# Substitutions in a nanobody directed at CcmA

The target is CcmA from Bacteroidota, an integral membrane protein involved in cell shape determination.

Target sequence: MRNSKSKSKSDHSIESQPIDTVIGTDILFKGDIRGESIIRVDGTVEGNLSLSKGIVVGEKAKVTGNLKSDRIIIYGSISGDIECKELNIKSSGTVNGNIQADNVEIEMGGKYNGNLSMQPSPPLHRQKTKKTAESNG

Starting nanobody, numbered sequentially along the chain: QVKLEESGGGLVQAGRSLRLSCAASEHIEDFSAMGWFRQAPGKERESVAVIRFVGDRTSYADSVKGRFTISRDNAKKTLYLQMNSLKPEDTAVYYCAAARNISGDDISWGQGTQVTVSS

In silico complex, binder last:
């Protein structure tokens, strides 16, 4: 059992919490990673990351794929969709894709291209009913 | 592309319960959302219950709130709909749906399972 040690400035940031998985800077990982912990990515990932507690994308990291987590901090480059509660795009960060998040911060210098939605409704409930019954049904 | 197969439908008396299952061919936590839809004869397909991976956030149609519960088992790649206190107006074909991304441009549908609630 690991002893929990509080620091004088009790920080609730995912960057101050234990990180269970690190993808190093010279690593190319192809595949999906799933879990309920925090991951830090400093290398290259081609695939989806679904880590419920947190994802930190380091400054030299490149991720191509979708990110799902409660909290996501982006210092590096993302190509794909982001779904989270809290998103922080740092001054060095770049995101290309669609974002669904409750709260978003983009620091001066951070770059974002795509559609951003902070609506509470889930994506699937916006499914349009097929009305055109023309042609070969 | 993901295959979705519903099961658990059938004929049931009002006031009773059913549990629907939707078995997926892929890991369901990879999707942005999954949900249950239904279509009664002569009506348009309507959303019944939706769950999002992020935060396990659920939403329900007003007509089923408090009676239906959506849930999932990631290890079994299965989405469930627990339907309690069934009413005749719940009679419909129930469809499982999965949205791979938040844009909704990649939606997969099951073939549907019939639920019939008799008075």
């Amino acid at each position: 059992m690991r002893n929990s040690k509080s620091k004088s400035k009790s920080d609730h940031s995912i960057e101050s919490q234990p990180i269970d998985t690190v993808i190093g800077t010279d690593i190319l990982f192809k595949g999906d990673i799933r879990g309920e912990s925090i991951i830090r990515v400093d290398g290259t990932v081609e695939g989806n990351l679904s880590l419920s507690k947190g994802i930190v994308v380091g400054e030299k990291a490149k991720v191509t794929g979708n990110l799902k987590s409660d909290r996501i901090i982006i210092y590096g480059s993302i190509s794909g969709d982001i779904e989270c509660k809290e998103l922080n795009i740092k001054s060095s960060g770049t995101v290309n894709g669609n974002i669904q998040a409750d709260n978003v911060e983009i620091e001066m210098g951070g770059k974002y291209n795509g559609n951003l939605s902070m609506q509470p409704s889930p994506p699937l409930h916006r499914q349009k009913t097929k009305k055109t019954a023309e042609s070969n049904g | 592309q993901v295959k979705l197969e519903e099961s658990g439908g059938g004929l049931v008396q009002a006031g009773r319960s059913l549990r629907l299952s939707c078995a997926a061919s892929e890991h369901i936590e990879d999707f942005s959302a999954m949900g249950w839809f239904r279509q009664a004869p002569g009506k348009e397909r309507e959303s019944v219950a939706v769950i999002r991976f992020v935060g396990d956030r659920t939403s329900y149609a007003d007509s089923v709130k408090g009676r239906f519960t959506i849930s999932r088992d990631n290890a079994k790649k299965t989405l469930y709909l627990q339907m309690n206190s069934l009413k005749p107006e719940d009679t419909a074909v129930y469809y499982c749906a999965a949205a791979r991304n938040i844009s909704g441009d990649d939606i997969s549908w099951g073939q549907g399972t019939q639920v019939t609630v008799s008075s």

All structures and outcomes here are computed rather than measured, and real binding may differ.

## 1. V54F/S103R/D105E

The first candidate carries V54F/S103R/D105E and is predicted to perform like the starting design, which remains the current lead. Binder V54, in CDR2, rests against target K68, E83 and C84, and phenylalanine extends this patch to S69 and K85. In CDR3, R103 reaches target N98, while E105 finds no steady partner. The pose shifts, rearranging the backbone hydrogen bonds to target K68 and breaking the bond from binder S32 to target E83, so gains and losses may cancel.

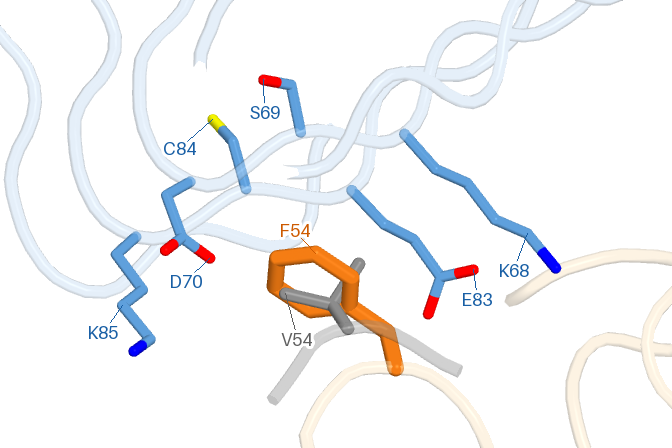
V54F, with the old side chain in gray, the new one in orange, and target residues including K68, E83 and K85 in blue. Dashes in these pictures mark polar contacts in a single prediction; a bond that most other predictions lack is treated as absent in the text.

## 2. S32D

One would expect the S32D variant to bind far more weakly than the current lead. Binder S32, in CDR1, hydrogen-bonds to target E83, whereas the aspartate variant has no reliable bound arrangement. Repulsion between two neighboring carboxylates is the likely cause.

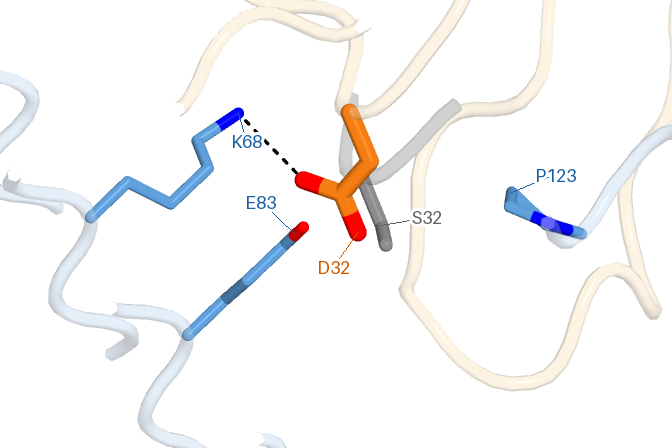
S32D beside target K68, E83 and P123.

## 3. S32Q

Here it is S32Q that is under evaluation, and the result is modelled to be about as tight a binder as the current lead. Glutamine preserves the hydrogen bond to target E83, suggesting that a longer neutral donor can stand in for the hydroxyl. With no clear gain, serine stays.

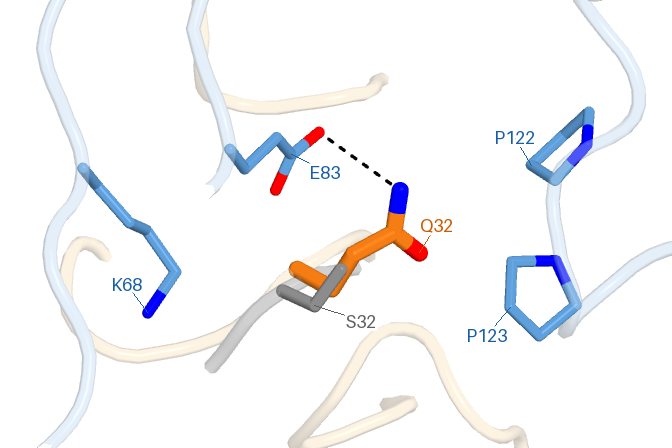
S32Q with target K68, E83, P122 and P123.

## 4. G55D

Were the binder to take on G55D, the predicted result would be a large loss of binding. G55, in CDR2, only grazes target D70 and K85, and the variant cannot be placed with confidence. Aspartate might pair with the lysine, but repulsion from D70 or the loss of glycine's backbone freedom could outweigh that.

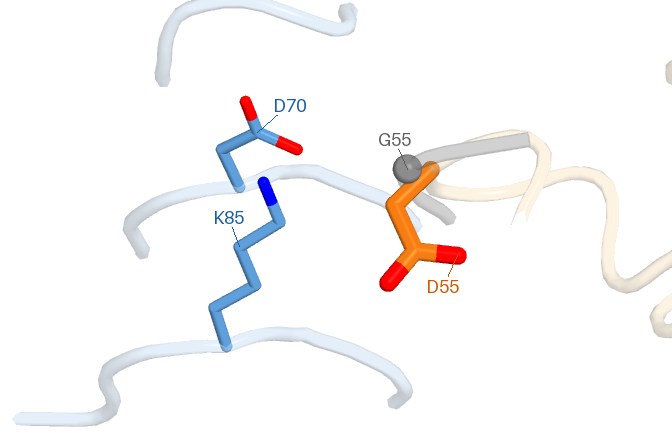
G55D laid onto the earlier design's pose, near target D70 and K85.

## 5. D30F/A33S/R57N

The next candidate is D30F/A33S/R57N. It is predicted to bind more strongly than the current lead and takes its place.

Binder D30, in CDR1, forms a salt bridge with target R34 but lies close to the like-charged target D32. Phenylalanine removes that conflict and spreads over target D32, I33, R34, N48 and S50, keeping the backbone hydrogen bond to K68. Binder N57 gives up arginine's salt bridge with target D102 but also ends its proximity to the positive target K85. Binder S33 only brushes target residues 122 to 124.

As the pose shifts, binder E29 and F31 gain backbone hydrogen bonds. Broader packing and less repulsion plausibly help, although no single substitution can be credited.

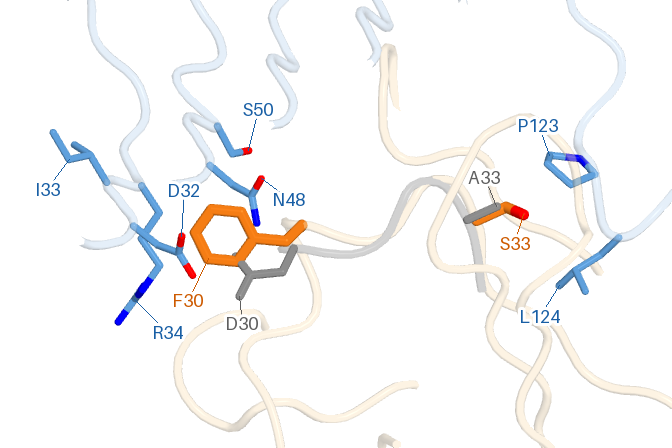
D30F and A33S among target residues including D32, R34, N48, S50 and L124.

## 6. F30K/F31M

For the F30K/F31M variant, predicted affinity falls sharply relative to the current lead. No dependable pose remains. Lysine replaces a broadly packed ring with a positive charge near target R34, a likely liability. Binder F31 bonds to target K68 through the backbone, so methionine's share of the loss is unclear.

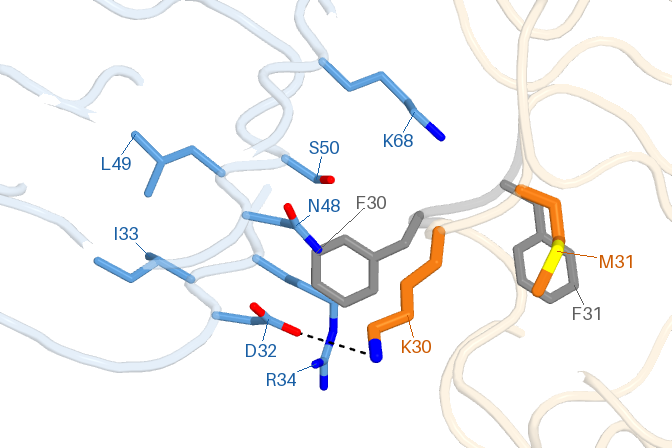
F30K and F31M with target residues including D32, R34 and K68.

## 7. S32W/I107H

On assessment, S32W/I107H is predicted to underperform the current lead by a wide margin. In the lead, binder S32 bonds to target E83, and I107 in CDR3 lies against target L124 and Q127. The variant finds no convincing placement. Tryptophan may crowd the first site, and histidine may be too polar for the second.

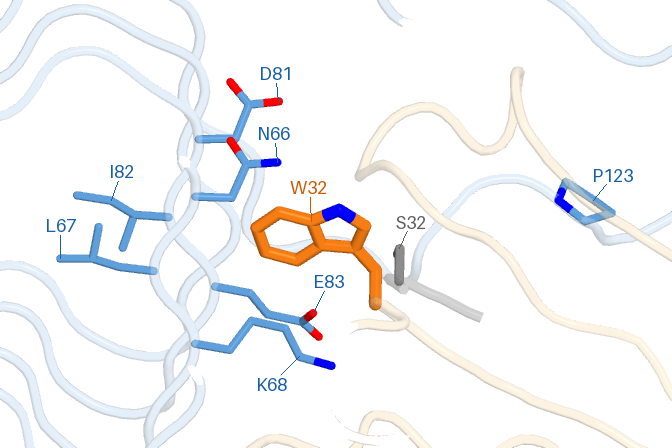
S32W amid target residues including K68, D81, E83 and P123.

## 8. E29G/G55A

One would expect E29G/G55A to bind much more weakly than the current lead. Binder E29, in CDR1, makes a salt bridge with target R34 and backbone hydrogen bonds to target S50 and K68, while the variant's pose is uncertain. Glycine removes the charge and may loosen the loop, and alanine at position 55 may strain CDR2.

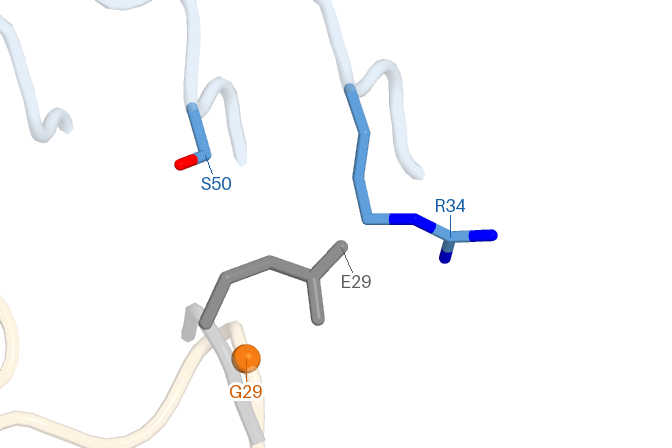
E29G next to target R34 and S50.

## 9. F30Y/F31T/S59D

Now F30Y/F31T/S59D is under evaluation, and it is computed to be a looser binder than the current lead. Binder Y30 retains only target R34 and S50 from phenylalanine's patch and loses the backbone bond to K68. Binder H27 and E29 also lose contacts with target R34. T31 and D59 keep their predecessors' contacts with target K68 and H125, respectively, so suspicion falls on the tyrosine hydroxyl, though its effect is not isolated.

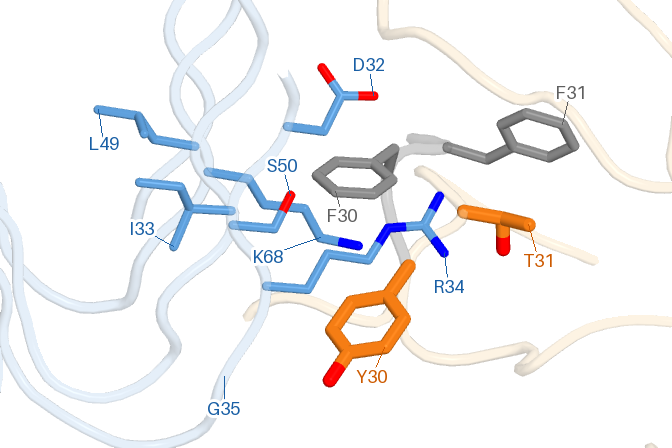
F30Y and F31T with target residues including R34, S50 and K68.

## 10. E29L/S32H

Were the binder to adopt E29L/S32H, a severe loss of binding would be expected against the current lead. The variant has no well-defined pose. Leucine cannot reproduce the salt bridge to target R34, and histidine's ring may fit poorly where serine bonds to target E83.

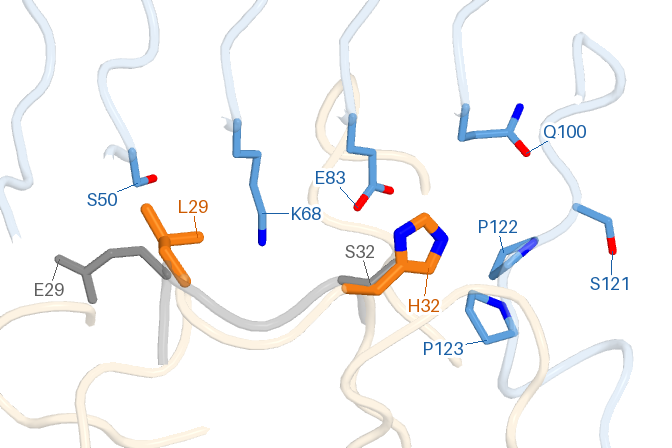
E29L and S32H overlaid on the earlier design's pose, with target residues including S50, K68 and E83.

## 11. E29I/V50H

This candidate carries E29I/V50H. It is predicted to bind far more weakly than the current lead. The salt bridge to target R34 is again forfeited, and no trustworthy pose emerges. Binder V50, in CDR2, sits against target P122, L124 and H125, a largely nonpolar surface that may not suit a bigger, polar histidine. Either change could be responsible.

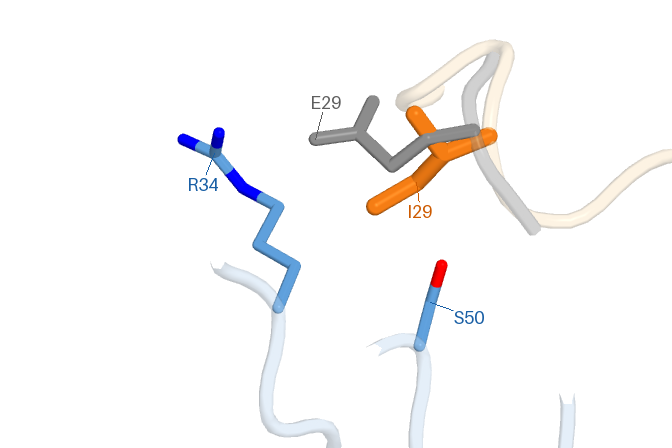
E29I superposed on the earlier design's pose, beside target R34 and S50.

## 12. S32V/V50I/I102L

For S32V/V50I/I102L, computed affinity falls below that of the current lead. Valine's side chain cannot hydrogen-bond to target E83, and binder I50 loses contact with target P122. In CDR3, L102 trades target E83 for D81 while keeping N98, I99 and Q100. Binder F30 also loses its backbone bond to target K68. Several modest losses appear to add up.

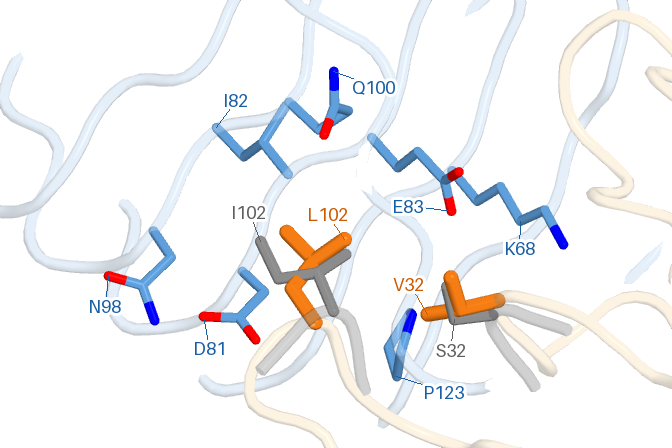
I102L and S32V with target residues including D81, E83, N98 and Q100.

## 13. F53M/S103N

On assessment, F53M/S103N is predicted to outperform the current lead, and both substitutions are carried forward. Position 53, in CDR2, has no steady partner before or after, and position 103 merely exchanges a glancing contact with target R126 for others with P123 and Q127. Binder S47 gains packing with target H125, and I102 with target D81, but binder E29 and F31 lose their backbone bonds. These contacts do not clearly explain the gain.

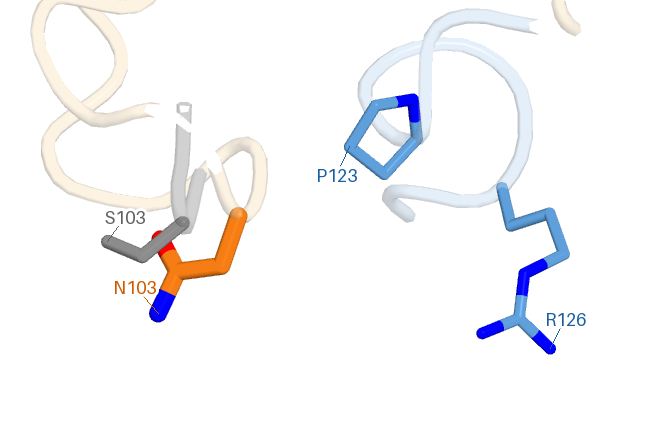
S103N near target P123 and R126.

## 14. F30L/V54D

One would expect F30L/V54D to bind far less tightly than the current lead. The variant settles into no reliable pose. Leucine offers less flat surface than phenylalanine to the patch around target R34, while aspartate brings a negative charge to where valine touches target E83. Both may contribute.

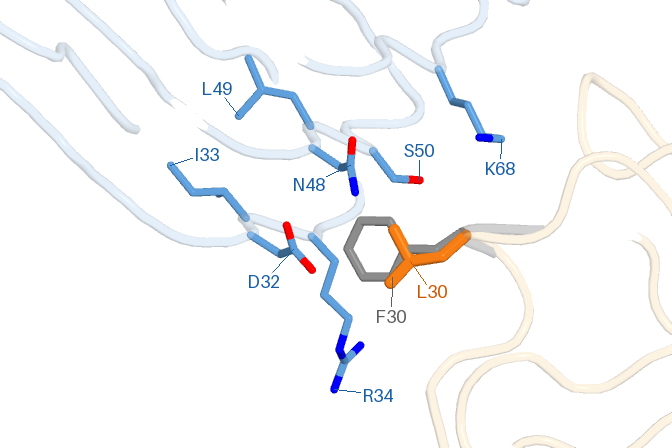
F30L laid onto the earlier design's pose, with target residues including D32, R34, N48 and S50.

## 15. S32K/V50I/I51F

Here it is S32K/V50I/I51F that is evaluated, and it is modelled as a much looser binder than the current lead. Binder K32 does form a salt bridge with target E83, but the pose shifts and F30 loses its backbone bond to target K68. Binder I50 keeps only target L124, and F51, in CDR2, has no steady partner. A new charge pair apparently cannot offset the disrupted fit.

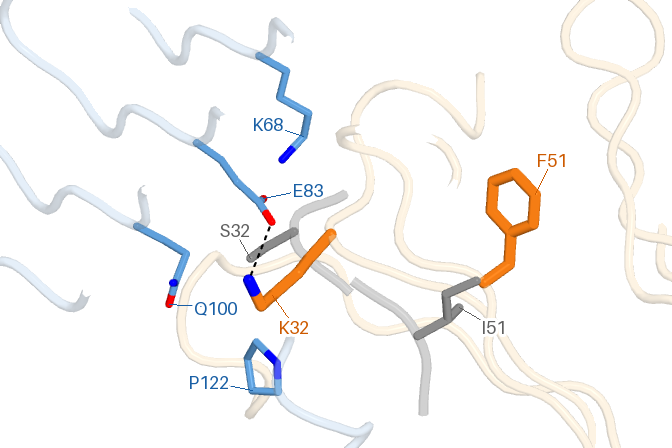
S32K and I51F with target K68, E83, Q100 and P122.

## 16. A97D

Were the binder to take on A97D, the predicted result would be improved binding, and this candidate becomes the current lead. A97, at the base of CDR3, grazes target L124, whereas aspartate makes no steady contact. The benefit therefore seems indirect. In the shifted pose, binder N57 and S59 hydrogen-bond to the backbone of target P120 and P122, respectively, while binder F37 and I107 release target L124.

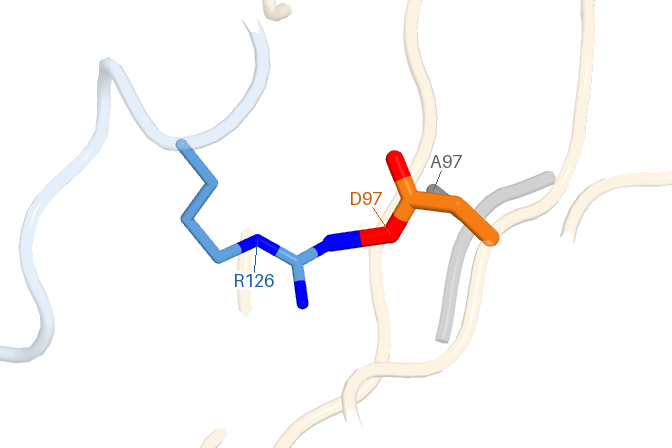
A97D shown with target R126.

## 17. F30M/R52Y/A99V

This candidate is F30M/R52Y/A99V. It is predicted to bind far more weakly than the current lead. Binder M30 keeps phenylalanine's partners, and V99 in CDR3 gains target R126. In CDR2, Y52 abandons arginine's contact with target Q100 and its bond to the backbone of Q119, engaging P123 and R126 instead. As the pose shifts, binder V50 loses target P122 and N57 loses target P120. The rearranged CDR2 may be to blame, though methionine could also pack less well than a ring.

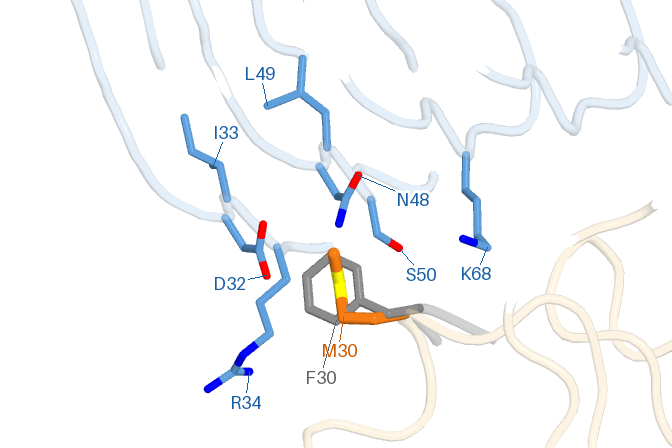
F30M with target residues including D32, R34, N48, S50 and K68.

## What the predictions favor

The best design combines D30F/A33S/F53M/R57N/A97D/S103N. It has a confidently modelled interface and is predicted to bind far better than the start.

Final sequence: QVKLEESGGGLVQAGRSLRLSCAASEHIEFFSSMGWFRQAPGKERESVAVIRMVGDNTSYADSVKGRFTISRDNAKKTLYLQMNSLKPEDTAVYYCDAARNINGDDISWGQGTQVTVSS

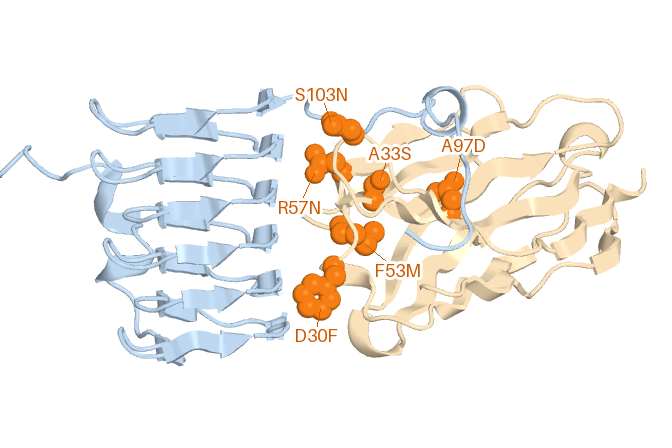
The whole final complex, with the target in pale blue, the binder in pale orange, and side chains that differ from the start as orange spheres.

In CDR1, the predictions favor phenylalanine at position 30, covering target D32, R34, N48 and S50 with a backbone bond to K68. Beside it, the polar H27 and acidic E29 of the binder engage target R34. Binder position 32 suits a neutral hydrogen-bond donor, serine or glutamine, facing target E83.

Aliphatic binder residues supply further packing: V50 against target P122 and L124, V54 against target K68, E83 and C84, and I102 across target D81, E83 and N98 to Q100. Binder R52, N57 and S59 offer polar side chains to the target backbone between Q119 and P122. Positions with little direct contact also matter, as A97D shows, perhaps by adjusting the pose.

The predictions disfavor aspartate at binder positions 32 and 55, both near target carboxylates. Combined substitutions give less certain warnings against removing E29, replacing F30 or R52, enlarging V50, making position 54 acidic, or putting an aromatic, nonpolar or positive side chain at position 32. A new contact appears to count for little if it comes at the expense of the surrounding fit.